# Changing a nanobody directed at a hydrogenase maturation protease

The target was a hydrogenase maturation protease from unclassified Candidatus Margulisiibacteriota.

Target sequence: MKNNILIIGLGNDIICDDRIGLDLAATIADELSIPLAASQAVNLGLLSDLDGFDTIIIIDSIMTGSNSIGALTKLSLSDLTTVTGNYSTHQISFLDLINAGKAMGFSMPTSIIIYAIEILDNKTITEKMTTELQDKYPYILKEIKDDINHSFGSN

Starting nanobody, numbered sequentially along the chain: QVQLVESGGGLVQAGGSLRLSCAASGSTFSNYIYGWYRQAPGKERELVAAIEDIEGGTYYADSVKGRFTISRDNAKNTVYLQMNSLKPEDTAVYYCAALVMETVELYWGQGTQVTVSS

Predicted starting complex, target first:
Amino acid sequence: MKNNILIIGLGNDIICDDRIGLDLAATIADELSIPLAASQAVNLGLLSDLDGFDTIIIIDSIMTGSNSIGALTKLSLSDLTTVTGNYSTHQISFLDLINAGKAMGFSMPTSIIIYAIEILDNKTITEKMTTELQDKYPYILKEIKDDINHSFGSN
Amino acid sequence: QVQLVESGGGLVQAGGSLRLSCAASGSTFSNYIYGWYRQAPGKERELVAAIEDIEGGTYYADSVKGRFTISRDNAKNTVYLQMNSLKPEDTAVYYCAALVMETVELYWGQGTQVTVSS
Repeated sequence: MKNNILIIGLGNDIICDDRIGLDLAATIADELSIPLAASQAVNLGLLSDLDGFDTIIIIDSIMTGSNSIGALTKLSLSDLTTVTGNYSTHQISFLDLINAGKAMGFSMPTSIIIYAIEILDNKTITEKMTTELQDKYPYILKEIKDDINHSFGSN
Repeated sequence: QVQLVESGGGLVQAGGSLRLSCAASGSTFSNYIYGWYRQAPGKERELVAAIEDIEGGTYYADSVKGRFTISRDNAKNTVYLQMNSLKPEDTAVYYCAALVMETVELYWGQGTQVTVSS
């Protein structure tokens, strides 16, 4: 059984490792036949993309400095309603966007899953990931796909 | 504390145009989302268009895409709704609204009547 799922890739494809969310989201959406949205920013335009979906899967990067490069953290919306843990600017802004959407009368999704990937460099202006992250990319991709299939694989 | 005053409503024939204005006062333009809502007789109020502050994008309901345009003039603290190719089904009271992002507080104007005759 298919859920009404949207995958959102967040990042910037000219800022080194910050592109990974965009790249992973595009590949996963294509391979799993799931609708895709992509954005550099969390803004009002995303509310239009979210409207009408039950489940949102967000793929984003984080830079905690505490995890190995490529490490995957899975978060839910409830994890973001507490002021605990390390969250990227995108993740905090997304919570604000959801709250704004509810106040404005949008039909917001009820299930939000965030896959956050530990990255090395989000400052260098380049279209290439760091070599360390690029080498791990296939494994990260497989890990996320397997988790999505496990979580939502009841076609 | 935000105060919103709409103007520009009126009677127009189908196919015509109107521009609504919403003057905002009482606080600075910062971290706000401004919206235009409408409520037709016997119907629920619906969001028609919205605009984020300088950093954000816009939203349009499917029923008005391509016909309505929302915009801001920061120097005048004013939000506009340009309504083109008006249809009788656009007849409603139009309300300006402002959402304060940090507090999730929503402020409303008093509304302006738009009537589109066939």

All structures and binding effects were predicted by computer rather than measured.

(1) The first candidate was p.Ile33Phe/p.Ala50Leu. In the binder, Ile33 of CDR1 rested against target Leu44 and Met104, which Ala50 of CDR2 only grazed. In this variant, predicted recognition of the target was poorer than in the parent sequence. No reliable pose emerged, but two larger side chains may have crowded the same hydrophobic patch. Neither change was kept.

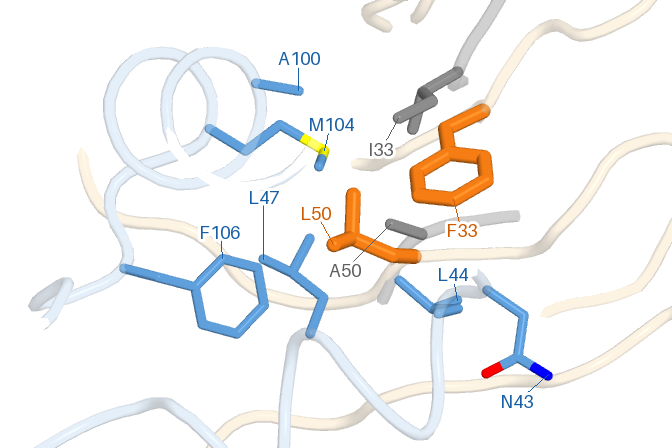
The p.Ile33Phe/p.Ala50Leu changes near target Leu44 and Met104, with old side chains gray, new ones orange and target residues blue. Each close-up shows one of several predicted models, with close polar atoms joined by dashes; a bond that most other predictions lack is treated as absent in the text.

(2) Candidate p.Ala50Asn/p.Leu99Arg altered Ala50 together with CDR3 Leu99, which lay against target helix residues Ala100, Ala103 and Met104. The variant was expected to lose much of its affinity and was discarded. Its placement was uncertain; plausibly, this nonpolar surface could not compensate for burying an amide and a charge.

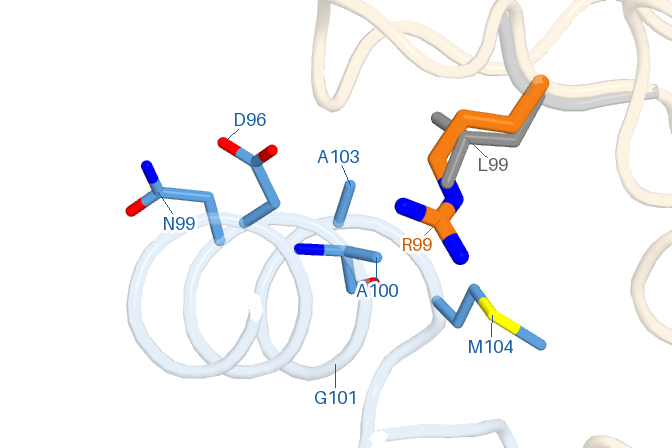
The p.Leu99Arg change, overlaid on the parent pose, near target Ala100, Ala103 and Met104.

(3) In p.Ala50Val/p.Gly56Gln, both changes fell in CDR2, where Ala50 skimmed target Leu44 and Met104 and Gly56 made no lasting contact. The variant's modelled affinity decreased, so the parent sequence stayed. New contacts could not be assigned, although even valine may have been too bulky at position 50.

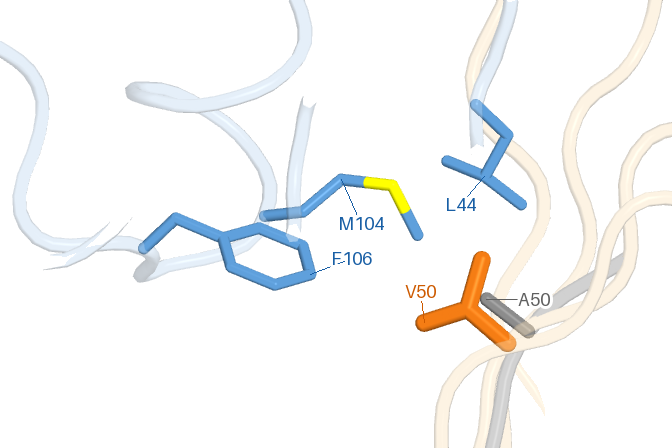
The p.Ala50Val change beside target Leu44, Met104 and Phe106.

(4) Candidate p.Ala50Ile/p.Glu52Ile replaced Ala50 and CDR2 Glu52, which contacted target Asn43 and Leu44 and hydrogen-bonded to the Leu44 backbone. With these changes made, the parent sequence was predicted to be by far the better binder, and it was retained. No dependable pose was found. Crowding at position 50 and loss of a polar group at 52 were both possible causes.

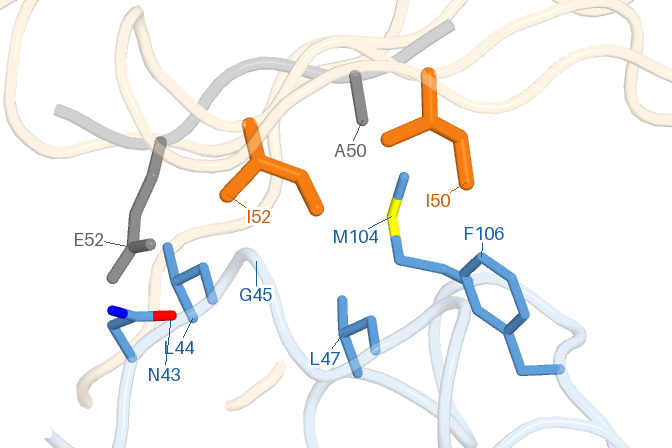
The p.Ala50Ile/p.Glu52Ile changes near target Asn43, Leu44 and Met104.

(5) The CDR2 pair p.Gly57Phe/p.Tyr59Asp replaced a glycine that brushed target Asn43 and Leu44 and a tyrosine that leaned on target Ser48 and Phe106. Our model estimated that the pair diminished binding, and it was dropped. The geometry was unresolved, but aspartate probably could not replace an aromatic ring against Phe106, and phenylalanine may have fitted poorly at 57.

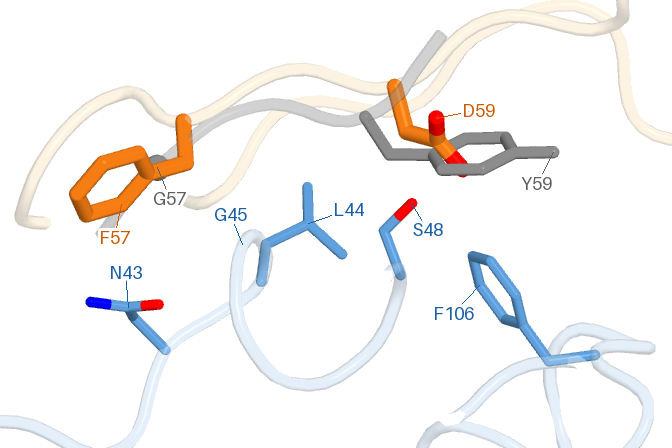
The p.Gly57Phe/p.Tyr59Asp changes near target Asn43, Leu44, Ser48 and Phe106.

(6) Candidate p.Tyr59Lys/p.Leu99Val altered the binder's partners for target Ser48 and Phe106 and for target Ala100, Ala103 and Met104, respectively. This set was predicted to underperform the parent sequence greatly and was rejected. It gave no trustworthy pose. Lysine may have brought charge to a nonpolar contact, while the shorter valine may have fallen short of the helix.

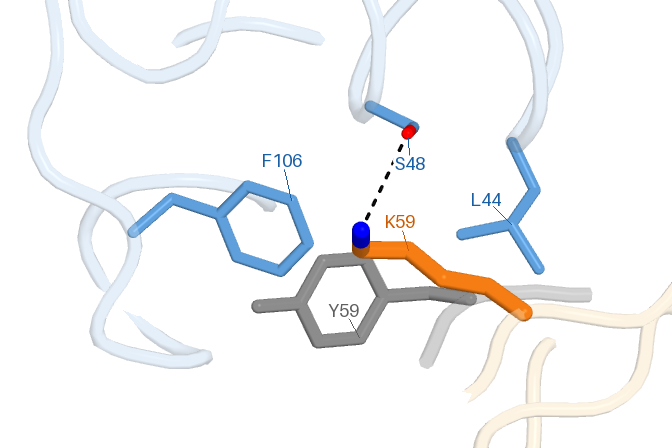
The p.Tyr59Lys change beside target Leu44, Ser48 and Phe106.

(7) In p.Ala50Leu/p.Ile51His, adjacent CDR2 residues changed; both had lightly touched target Leu44, and Ala50 also Met104. Computed recognition was poorer in this variant than in the parent sequence, which remained in place. No contacts could be established, but the result again suggested limited room at 50, with a possible added cost from the more polar histidine.

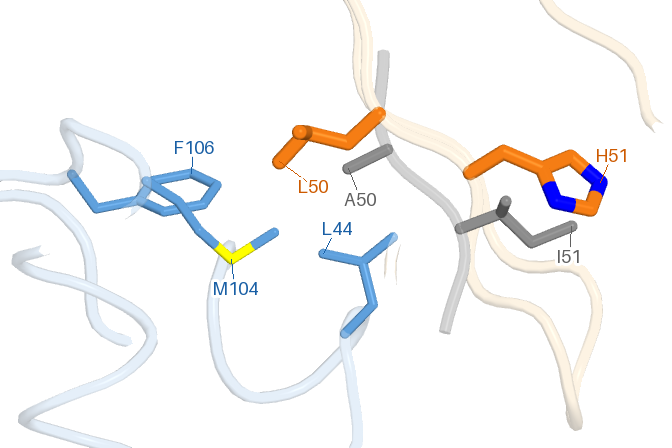
The p.Ala50Leu/p.Ile51His changes near target Leu44, Met104 and Phe106.

(8) Candidate p.Glu52Asp/p.Gly57Gln/p.Leu99Ile/p.Leu106Asp spanned two loops. Binder Glu52 and Gly57 adjoined target Asn43 and Leu44, while in CDR3 Leu99 sat on the target helix and Leu106 grazed its Ala103. The variant was expected to lose a great deal of affinity and was set aside. Without a reliable pose the cause stayed open, though isoleucine, branching nearer the backbone, may not have reproduced leucine's fit.

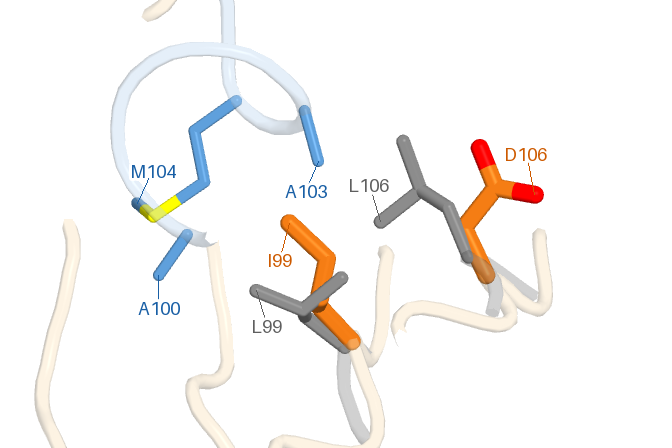
The p.Leu99Ile/p.Leu106Asp changes, overlaid on the parent pose, near target Ala100, Ala103 and Met104.

(9) In p.Ile51Pro/p.Gly57Asn/p.Tyr59Val/p.Leu99Asn, two marginal neighbors of target Leu44 changed along with Tyr59 and Leu99, which covered target Phe106 and Met104. The variant's predicted affinity decreased sharply, and nothing was carried forward. Its orientation was uncertain, but two hydrophobic contacts were probably weakened, and proline may have distorted the start of CDR2.

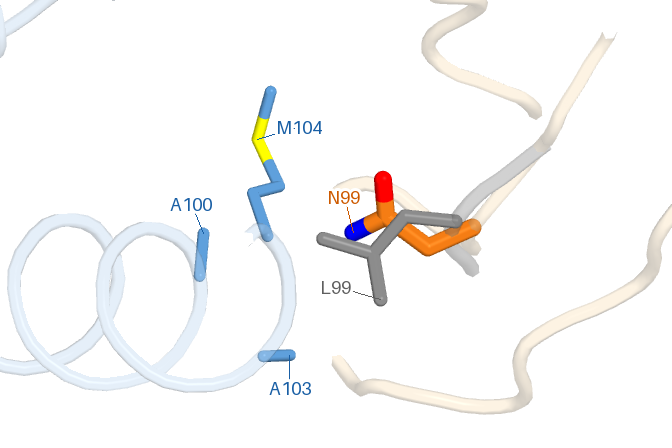
The p.Leu99Asn change, overlaid on the parent pose, near target Ala100, Ala103 and Met104.

(10) Candidate p.Ile33Leu/p.Ala50Phe/p.Gly56Met/p.Gly57Arg replaced two residues facing target Leu44 and Met104, plus two glycines, of which only Gly57 brushed the target. With these changes in place, the parent sequence was computed to be the better binder and was kept. No firm pose resulted; added bulk at 50 and 57 could have held the surfaces apart.

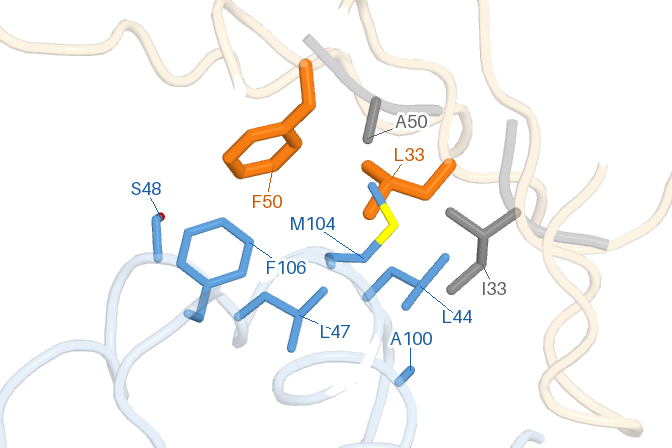
The p.Ile33Leu/p.Ala50Phe changes near target Leu44, Met104 and Phe106.

(11) In p.Glu55Leu/p.Gly57Ser, the replaced CDR2 residues were Glu55, which had no stable contact, and Gly57, which skimmed target Asn43 and Leu44. Our model estimated that the pair boosted binding, and this candidate became the parent sequence. Ser57 settled against Asn43 and hydrogen-bonded to the Leu44 backbone, while Leu55 lightly touched target Val42, Asn43, His90 and Gln91. Serine probably supplied a hydroxyl without much bulk, although the two contributions were not separated.

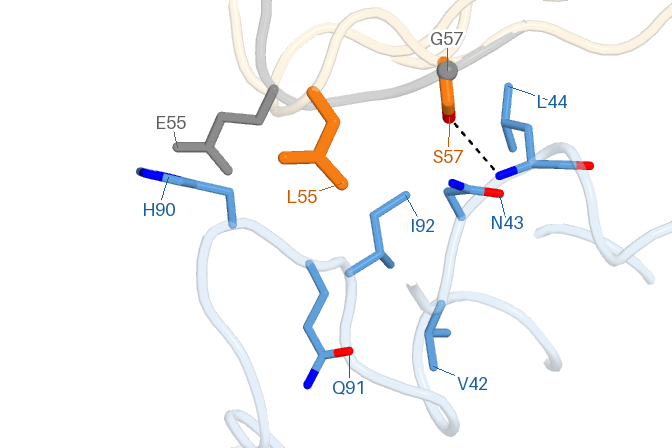
The p.Glu55Leu/p.Gly57Ser changes near target Asn43, Leu44, His90 and Gln91, with the earlier binder overlaid on the new pose.

(12) Candidate p.Glu52Thr/p.Leu55Tyr/p.Tyr59Phe/p.Leu99Val came next. In the parent sequence, Glu52 now contacted target Leu44 and Ile92, Leu55 grazed the target loops, Tyr59 met target Phe106, and Leu99 lay on the helix. The set was predicted to underperform by a wide margin and was discarded. Its contacts were unresolved, but it shared Val99 with candidate 6, again suggesting that valine filled this site poorly.

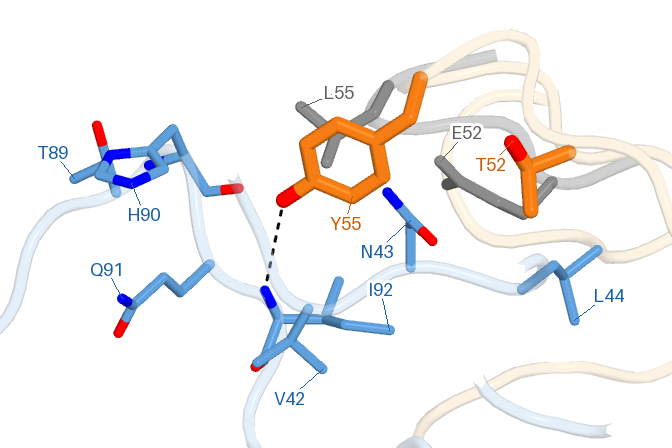
The p.Glu52Thr/p.Leu55Tyr changes near target Asn43, Leu44, His90, Gln91 and Ile92.

(13) In p.Ser57Tyr/p.Thr58Pro/p.Tyr59Phe/p.Leu99His, the serine bonded to target Leu44 was replaced, along with Thr58, which brushed target Leu44 and Gly45, and the partners of target Phe106 and the helix. Predicted recognition was poorer than in the parent sequence, which was retained. Tyr57 contacted target Asn43, Leu44 and Gly45 without the hydrogen bond, Pro58 had no steady partner, and Phe59 met Leu44 and Phe106. His99 lay against target Asn99 and Ala100, bonding to the latter's backbone, but lacked leucine's contacts with Ala103 and Met104. Framework Tyr37 also lost its hydrogen bond to the Met104 backbone. These losses apparently outweighed new contacts from binder Ala50, Glu52 and Val104 to target Met104, Asn43 and Lys102, respectively.

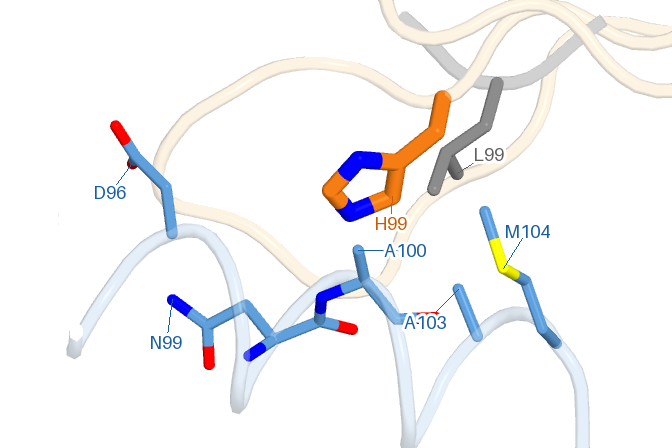
The p.Leu99His change beside target Asn99, Ala100, Ala103 and Met104.

(14) Candidate p.Ser30Glu/p.Asn31His altered two CDR1 residues that had no persistent contact with the target. The variant was expected to gain affinity and became the parent sequence. Neither Glu30 nor His31 made a steady contact, so the contacts did not explain the gain.

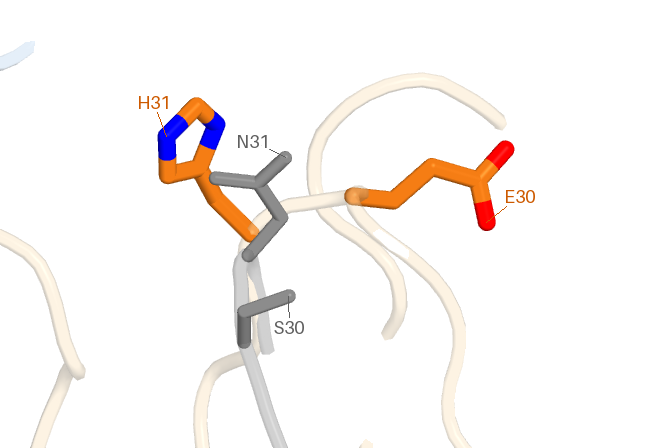
The p.Ser30Glu/p.Asn31His changes, with no target residue close enough to be drawn.

(15) In p.Val104Ile/p.Leu106Val, both changes lay in CDR3, where Val104 rested on target Asn99 and Leu106 just reached target Ala103. The variant's computed affinity was roughly maintained, and the parent sequence stayed. Ile104 kept the Asn99 contact, Val106 made no lasting one, and binder Leu99 lost its contact with target Met104. These conservative changes presumably left enough of the interface intact.

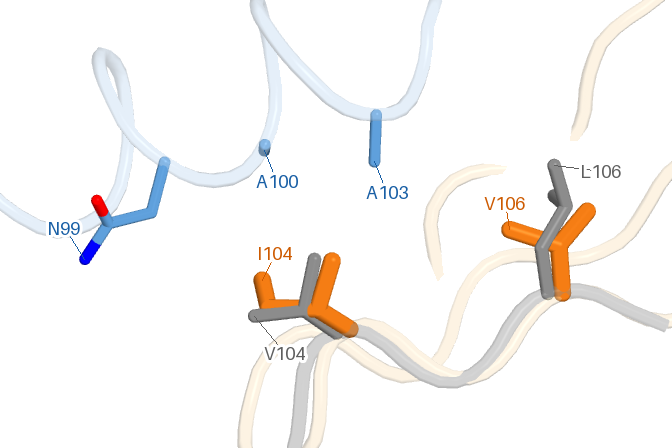
The p.Val104Ile/p.Leu106Val changes near target Asn99, Ala100 and Ala103.

(16) Candidate p.Tyr32Asn/p.Gly35Met/p.Glu52Asp/p.Val104Ile involved all three CDRs. Tyr32 and Gly35 of CDR1 had no regular target contact, Glu52 touched target Leu44 and Ile92, and Val104 met target Asn99. With these changes made, the parent sequence was predicted to be outperformed, and all four were adopted. Met35 reached target Met104, Asp52 kept Leu44 but not Ile92, Ile104 stayed on Asn99, and Asn32 had no steady partner. Binder Met101 also regained contacts with target Asp96 and Ala100 that it had made in the starting design. Methionine at 35 plausibly filled a hydrophobic space left by glycine, but no candidate isolated that change.

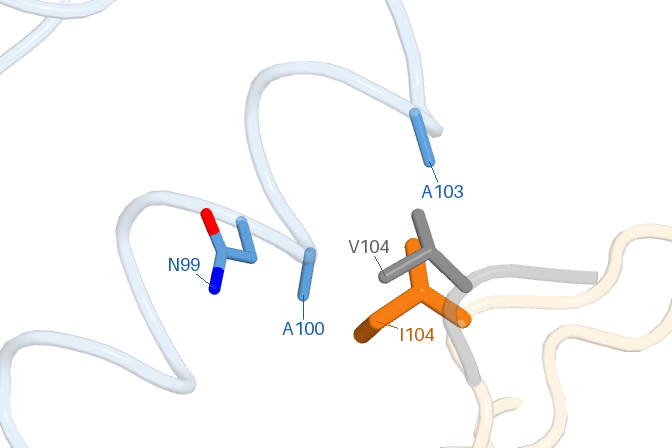
The p.Val104Ile change beside target Asn99, Ala100 and Ala103.

Candidate 16 was the best design overall, carrying p.Ser30Glu/p.Asn31His/p.Tyr32Asn/p.Gly35Met/p.Glu52Asp/p.Glu55Leu/p.Gly57Ser/p.Val104Ile. It was predicted to bind far better than the starting nanobody, with moderate confidence in its modelled interface.

Final sequence: QVQLVESGGGLVQAGGSLRLSCAASGSTFEHNIYMWYRQAPGKERELVAAIDDILGSTYYADSVKGRFTISRDNAKNTVYLQMNSLKPEDTAVYYCAALVMETIELYWGQGTQVTVSS

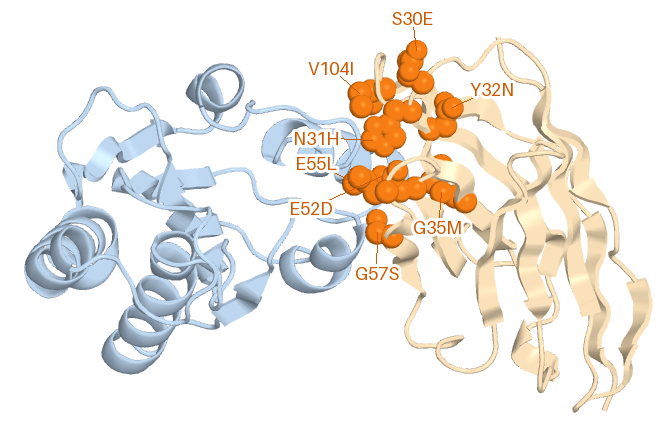
The whole final complex, with the target pale blue, the binder pale orange and side chains that differ from the start as orange spheres.

The predictions favored a binder that covered target Leu44, Met104 and Phe106 with hydrophobic side chains. Binder Ile33, Met35, Tyr59 and framework Leu47 did this, together with Tyr37, which also hydrogen-bonded to the Met104 backbone. In CDR3, leucine at 99 fitted target Ala100, Ala103 and Met104, while nonpolar Met101 and Ile104 extended the contact along that helix. Beside the target loops, the favored design had a small hydrogen-bonding serine at 57, leucine at 55 against target His90 and Gln91, and an acidic residue at 52 against Leu44.

The predictions disfavored every candidate that enlarged binder Ala50, put something larger than serine at 57, or replaced Tyr59 or Leu99, even conservatively. Because those changes always came with others, each caution remained an inference. On balance, the predictions favored preserving the existing hydrophobic contacts, keeping positions 50 and 57 small, and adding nonpolar side chains at previously unengaged positions such as 35 and 55.